Client: The target is a PucR C-terminal helix-turn-helix domain-containing protein from Micrococcaceae.

Target sequence: MENFTTAAFRHRSLWALLRDDAELAVTLRAFFDASLDVAECAKRMQLHKNTVYYRIGKVSRITDLDFGNPRHSLVALLHVQEWAGTQKEHVGQK

Starting minibinder: MSFKEYIRWALLLVKLAGQYVHNEEVTRVGKEIIEEVKNNRDEEKIKRLARRLKELLYEILFQ

Predicted structure:
Amino acid sequence: MENFTTAAFRHRSLWALLRDDAELAVTLRAFFDASLDVAECAKRMQLHKNTVYYRIGKVSRITDLDFGNPRHSLVALLHVQEWAGTQKEHVGQK
Amino acid sequence: MSFKEYIRWALLLVKLAGQYVHNEEVTRVGKEIIEEVKNNRDEEKIKRLARRLKELLYEILFQ
Repeated sequence: MENFTTAAFRHRSLWALLRDDAELAVTLRAFFDASLDVAECAKRMQLHKNTVYYRIGKVSRITDLDFGNPRHSLVALLHVQEWAGTQKEHVGQK
Repeated sequence: MSFKEYIRWALLLVKLAGQYVHNEEVTRVGKEIIEEVKNNRDEEKIKRLARRLKELLYEILFQ
């Protein structure tokens, strides 16, 4: 259960990015929370749209994923969802 | 993850799958998720359907 996950072994560069680059990982997570809408993502993060474009573009270049391609977006969504599940620190909601 | 967030991600998964995958079972499960979200929003049923959809997608994408 700890580090043996299906997603982690299928796209290594994305998984490594999510674990090693907090800024890009948080932005990518917010991007999916915004249903791949840059303007909504920027609004939620209180960032300029250009900053979100830059960061998502950087993710795309590092991972060789194109978020305009539904197959690539599916791969990424599955990894982000599994990665988010590993970020359990506290179970407290107010 | 809240149930509302889970629904958002499940519907996104259905949308992306529909744009890429032309598989009868994927389509059927996707339609069931959409109908359940619109009508009943039974949490356990939506989670079961979403899990089934992810299993199918893993088989298609990674095998």

Consultant: All structures and shifts in binding here are predictions, not measurements.

Client: What does p.Leu13Gln/p.Leu16Glu/p.Tyr20Glu/p.Tyr58Phe do to the binder?

Consultant: It makes a far poorer predicted binder. Originally, binder Leu13, Leu16 and Tyr20 in helix 1 cover target Pro70, Leu74 and Leu77, while binder Tyr58 in helix 3 hydrogen-bonds to target Glu82. The variant cannot be placed reliably. Polar groups probably suit that greasy patch badly, and phenylalanine lacks the bonding hydroxyl, but these effects are inseparable.

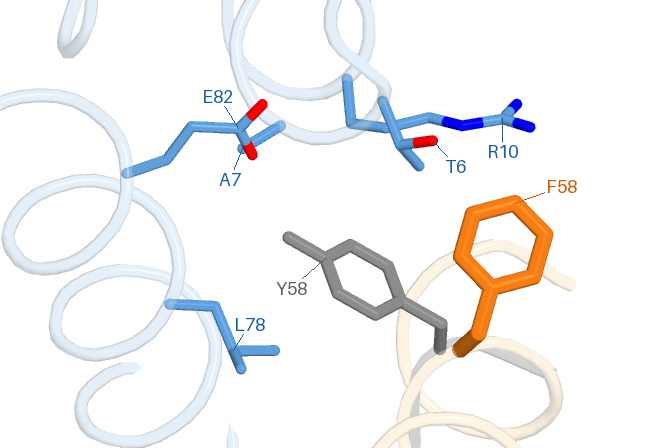
The p.Tyr58Phe change overlaid on the earlier pose near target Leu78 and Glu82, with the old side chain gray, the new orange and target residues blue. These views use one predicted model apiece and draw its polar contacts as dashes; some don't hold up in repeat predictions, and the text doesn't count them.

Client: And p.Gln19Ser?

Consultant: That is a poorer predicted binder. Binder Gln19 rests against target Pro70, which serine seems too short to reach. Binder Tyr20 also loses target Leu74.

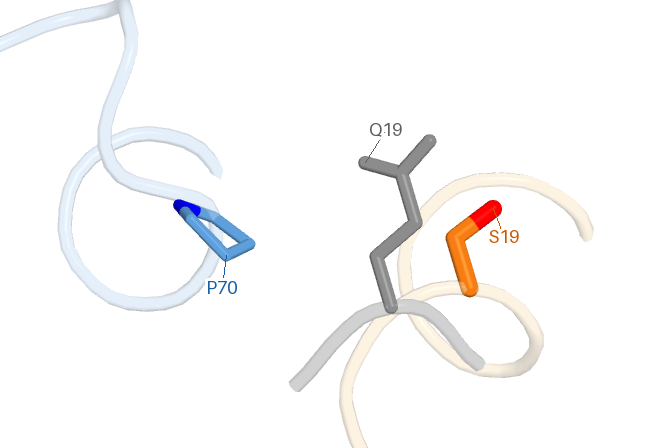
The p.Gln19Ser change beside target Pro70.

Client: How does p.Arg8Glu fare?

Consultant: It is a poorer predicted binder than the incumbent. Binder Arg8, in helix 1, sits near the likewise positive target Arg44, so reversing the charge looks attractive. Yet glutamate finds no lasting partner, and the contacts leave the decline unexplained.

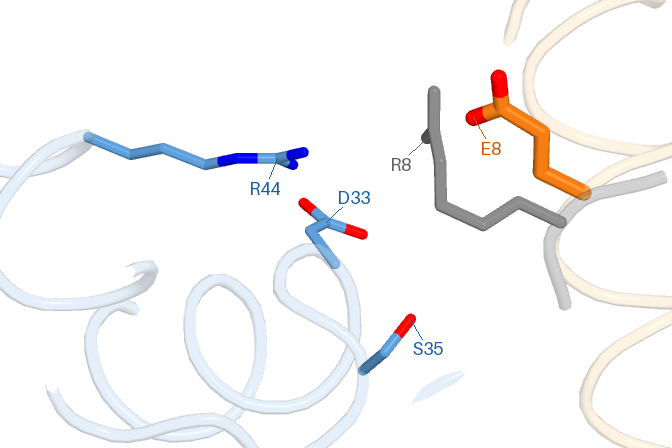
The p.Arg8Glu change near target Asp33 and Arg44.

Client: What about p.Tyr6Glu/p.Tyr20Thr/p.Leu57Gln/p.Phe62Leu?

Consultant: This round yields a poorer predicted binder. Binder Thr20 keeps target Arg71 but loses tyrosine's hydrogen bond to it, along with Pro70 and Leu74. In the binder's terminal loop, Leu62 gives up phenylalanine's hold on target Arg10 and Val75. Binder Gln57 still meets target Leu74, while position 6 loses a glancing contact. Reduced packing may outweigh the contacts gained elsewhere.

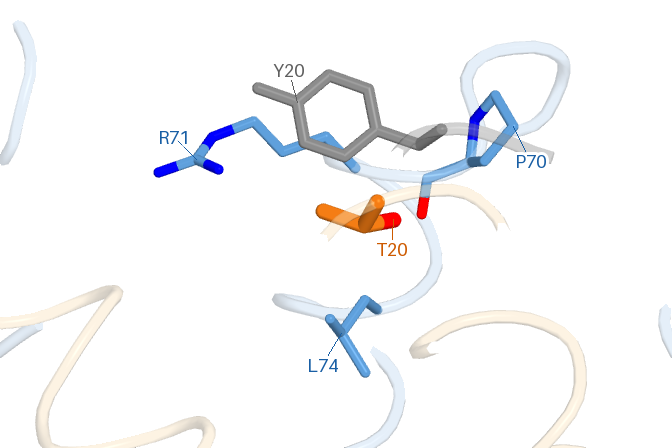
The p.Tyr20Thr change with target Pro70, Arg71 and Leu74.

Client: And p.Arg8Lys/p.Gln19Met?

Consultant: The pair makes a poorer predicted binder. Binder Lys8 gains a hydrogen bond to the target's Asp33 backbone but stays near its Arg44. Binder Met19 only grazes target Pro70, and binder Tyr20 again loses target Leu74, suggesting that glutamine helps seat the neighboring tyrosine.

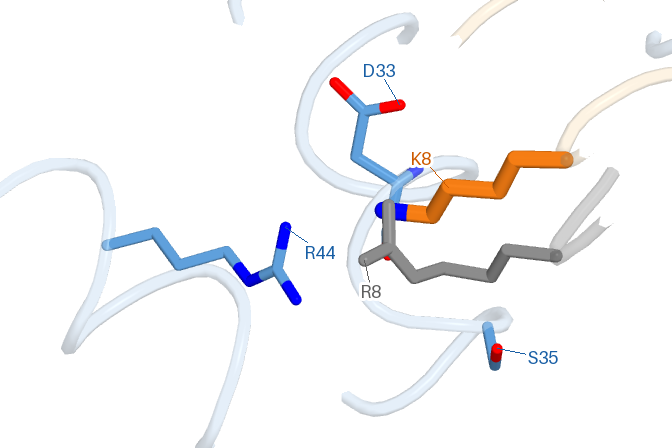
The p.Arg8Lys change near target Asp33 and Arg44.

Client: What comes of p.Ala17Tyr/p.Tyr20Glu?

Consultant: A much poorer predicted binder, with no dependable placement. Binder Ala17 just brushes target Leu74, so tyrosine may crowd that spot, while glutamate at binder position 20 brings charge to a largely nonpolar patch. Either could be responsible.

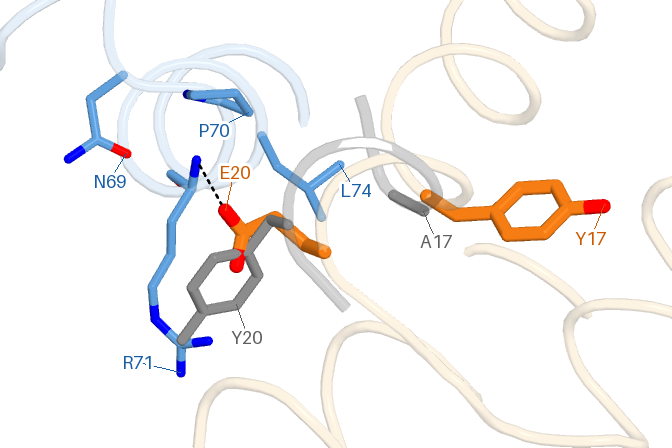
The p.Ala17Tyr/p.Tyr20Glu changes near target Pro70, Arg71 and Leu74.

Client: How about p.Trp9Tyr/p.Leu12Ile/p.Leu16Ile/p.Leu57Met?

Consultant: It is a far poorer predicted binder. In the incumbent, binder Trp9 and Leu12 share target Leu77, and binder Leu16 and Leu57 share target Leu74. No trustworthy complex emerges afterward. The chemistry is broadly conserved, so shape probably matters, though no single change can be blamed.

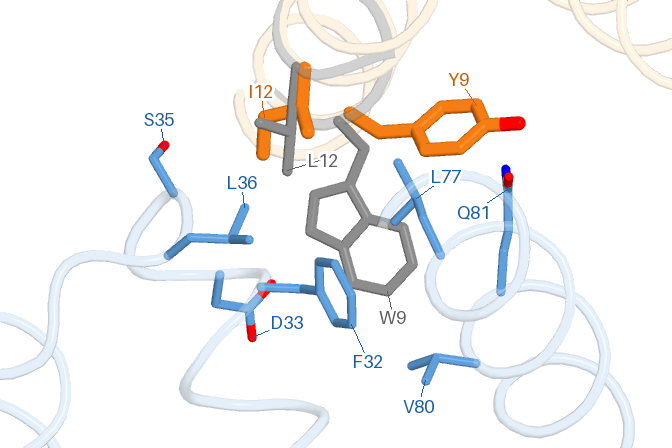
The p.Trp9Tyr/p.Leu12Ile changes overlaid on the earlier pose near target Phe32, Asp33 and Leu77.

Client: And p.Leu12Thr?

Consultant: Threonine gives a poorer predicted binder. Binder Leu12 nestles against target Phe32 and Leu77; its replacement instead hydrogen-bonds to that phenylalanine's backbone. Binder Trp9 also loses its bond to target Asp33 and its contact with Val80. The new polar link apparently cannot repay those losses.

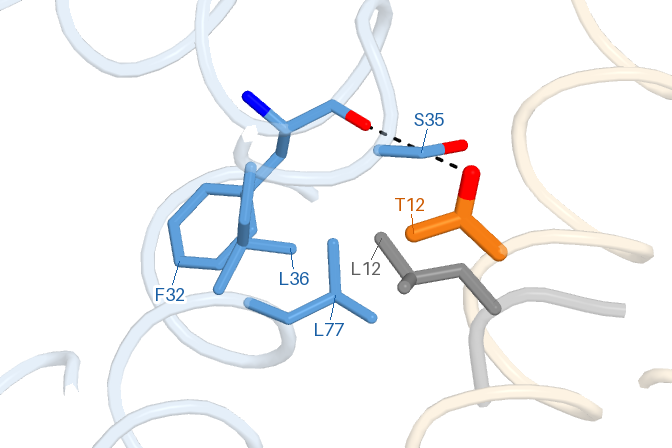
The p.Leu12Thr change with target Phe32 and Leu77.

Client: What happens with p.Tyr6Arg/p.Ala17Arg/p.Gln19Glu/p.Phe62Leu?

Consultant: The result is a much poorer predicted binder, so the starting design remains the incumbent. Charges replace binder residues near target Gln81, Leu74 and Pro70, and the ring against target Arg10 and Val75 disappears. Without a credible pose, the cause stays open.

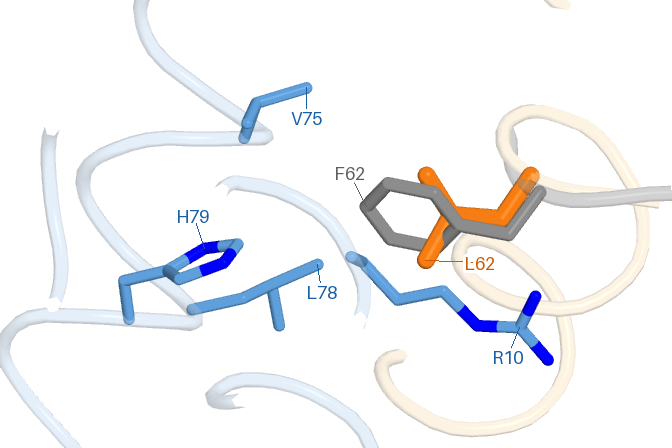
The p.Phe62Leu change overlaid on the earlier pose near target Arg10 and Val75.

Client: And p.Trp9Gln/p.Leu12Ile/p.Gln19Ser/p.Lys54Arg?

Consultant: This is a better predicted binder, and all four changes carry forward. Binder Gln9 gives up tryptophan's broad packing and bond to target Asp33, keeping target Gln81 and adding a backbone hydrogen bond to it. Binder Ile12 retains target Leu77 and trades Phe32 for Asp33. Binder Ser19 loses target Pro70, while binder Arg54, like lysine, lies against target Leu78.

Binder Leu13 and Leu57 now reach that leucine too, which may explain the gain. Serine at 19 is unfavorable alone, so not every change necessarily helps.

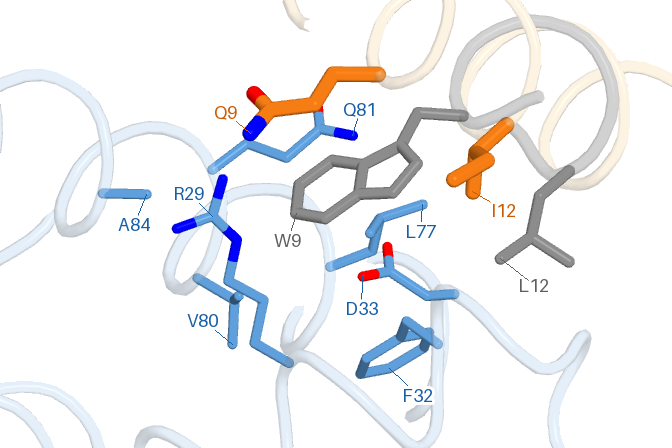
The p.Trp9Gln/p.Leu12Ile changes near target Asp33, Leu77 and Gln81.

Client: What does p.Ala10Val do?

Consultant: It produces a better predicted binder, the new incumbent. Neither residue at this helix 1 position keeps contact with the target, so the interface offers no explanation. Valine might improve the binder's internal packing.

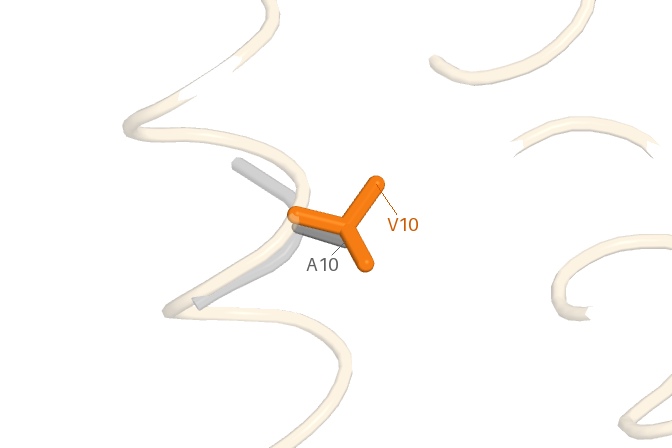
The p.Ala10Val change, with no target residue close enough to draw.

Client: And p.Lys15Ile/p.Glu55Lys/p.Leu57Phe/p.Phe62Ile?

Consultant: Together they make a far poorer predicted binder whose placement is uncertain. Binder Lys15 and Glu55 have no stable target partners, whereas binder Leu57 fits against target Leu74 and Leu78, and binder Phe62 against target Arg10, Val75 and His79. Crowding at 57 and ring loss at 62 are plausible causes.

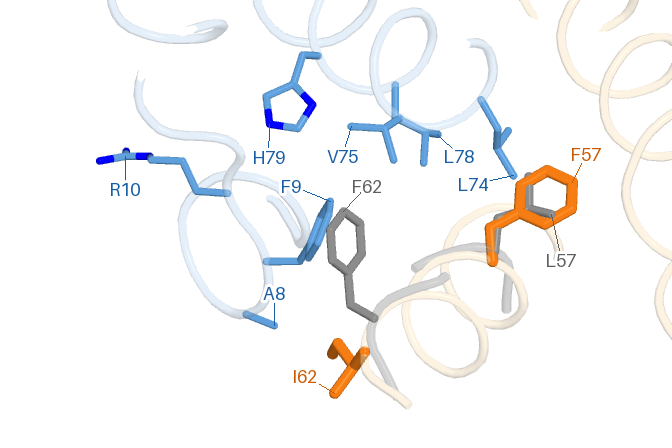
The p.Leu57Phe/p.Phe62Ile changes near target Arg10, Leu74, Val75 and Leu78.

Client: How does p.Ile12Ser/p.Arg51Ser/p.Leu57Ala/p.Phe62Thr compare?

Consultant: It is a much poorer predicted binder, and it shifts on the target. Binder Ser12 and Ala57 merely skim the target leucines their predecessors cover, and binder Thr62 leaves phenylalanine's site for target Phe9. Binder position 51 has no firm contact either way. Lost hydrophobic bulk is the likely cost.

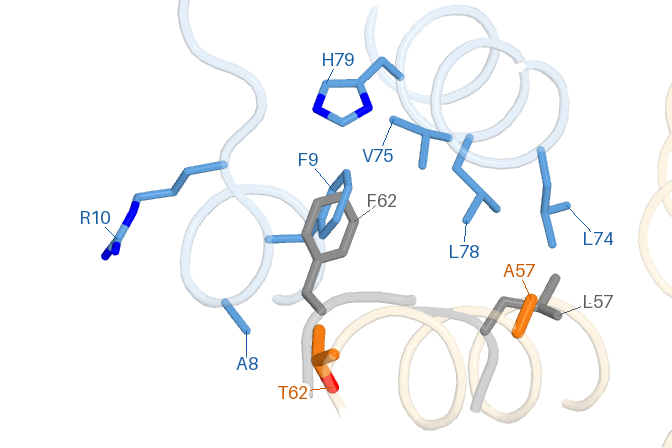
The p.Leu57Ala/p.Phe62Thr changes near target Phe9, Leu74 and Leu78.

Client: And p.Tyr58Arg?

Consultant: That alone gives a far poorer predicted binder. Binder Tyr58 lies against target Thr6, Arg10 and Leu78 while hydrogen-bonding to Glu82. Arginine forms a salt bridge with that glutamate but loses the packing, suggesting that the ring is worth more than the charge pair.

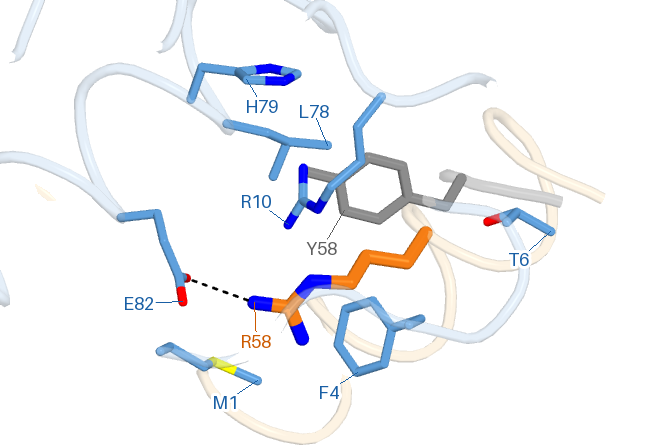
The p.Tyr58Arg change with target Arg10, Leu78 and Glu82.

Client: What about p.Tyr20Val/p.Glu43Leu?

Consultant: A better predicted binder results and becomes the incumbent. Binder Val20 loses tyrosine's hydrogen bond but keeps target Pro70 and Arg71 and regains Leu74. Binder Ile60 adds a backbone hydrogen bond to target Arg71. Compact, nonpolar valine may fit more snugly, though binder position 43, in helix 3 and without target partners before or after, could contribute indirectly.

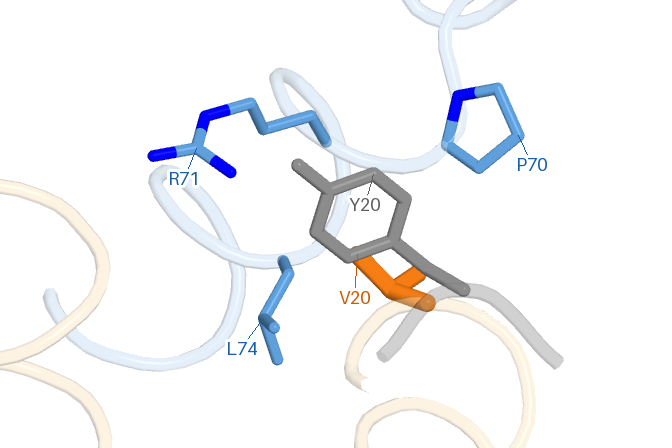
The p.Tyr20Val change with target Pro70, Arg71 and Leu74.

Client: And p.Gln9Lys/p.Phe62Trp?

Consultant: This round gives a poorer predicted binder. Binder Lys9 preserves the backbone bond to target Gln81, and binder Trp62 keeps phenylalanine's partners. The bond from binder Ile60 to target Arg71 disappears, perhaps because the larger ring nudges the nearby backbone, but neither change is tested alone.

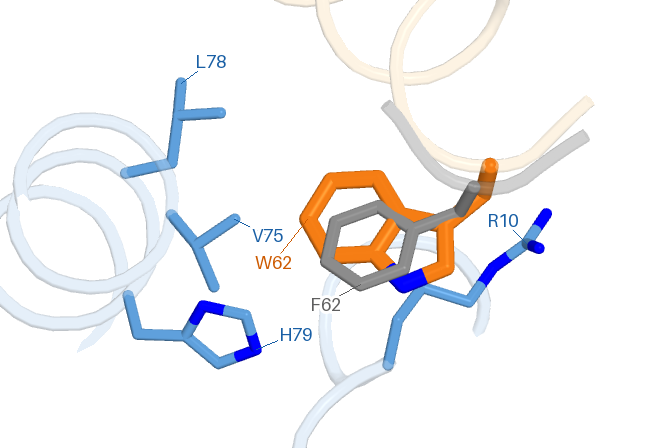
The p.Phe62Trp change near target Arg10, Val75 and His79.

Client: What does p.Tyr58Gln give?

Consultant: A poorer predicted binder. Binder Gln58 only grazes target Phe9 and Glu82, losing tyrosine's packing and hydrogen bond. Binder Arg8, Leu13 and Ile60 lose contacts too, so the ring may steady the wider interface.

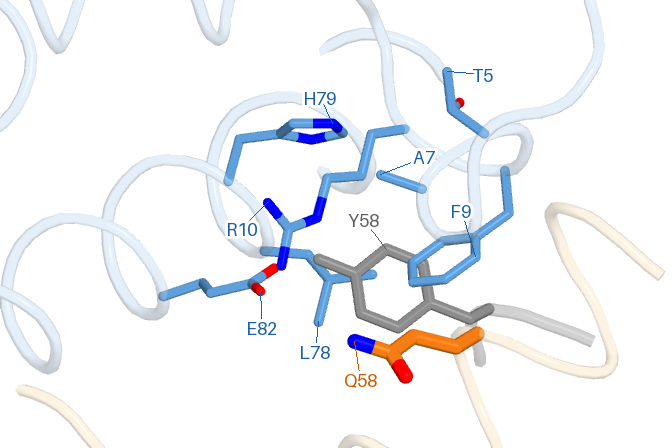
The p.Tyr58Gln change near target Phe9, Leu78 and Glu82.

Client: Which design is best overall?

Consultant: The incumbent carrying p.Trp9Gln/p.Ala10Val/p.Leu12Ile/p.Gln19Ser/p.Tyr20Val/p.Glu43Leu/p.Lys54Arg. It is a far better predicted binder than the start, with a confidently modelled interface.

Its sequence: MSFKEYIRQVLILVKLAGSVVHNEEVTRVGKEIIEEVKNNRDLEKIKRLARRLRELLYEILFQ

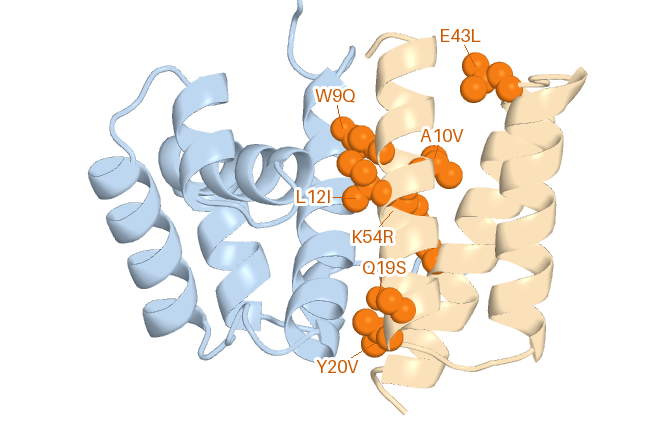
The final complex, with the target pale blue, the binder pale orange and side chains that differ from the start as orange spheres.

Client: So what does this target want?

Consultant: The predictions favor aliphatic side chains over target Leu74, Leu77 and Leu78, supplied by binder Ile12, Leu13, Leu16, Val20, Leu57 and Leu61. They favor tyrosine at binder position 58, combining packing with a bond to target Glu82. Phenylalanine seems preferred at binder position 62, against target Arg10, Val75 and His79, although it is never changed alone. Polar links complete the modelled interface: binder Arg8 with target Asp33, binder Gln9 and Arg54 with target Gln81, and the binder's backbone at 60 and 61 with target Arg71.

They argue against glutamate at binder position 8, threonine at 12, and arginine or glutamine at 58. Combined changes also caution against charging or stripping down the hydrophobic face and adding bulk at 17 or 57. Here, a new hydrogen bond or salt bridge appears a poor trade for lost packing.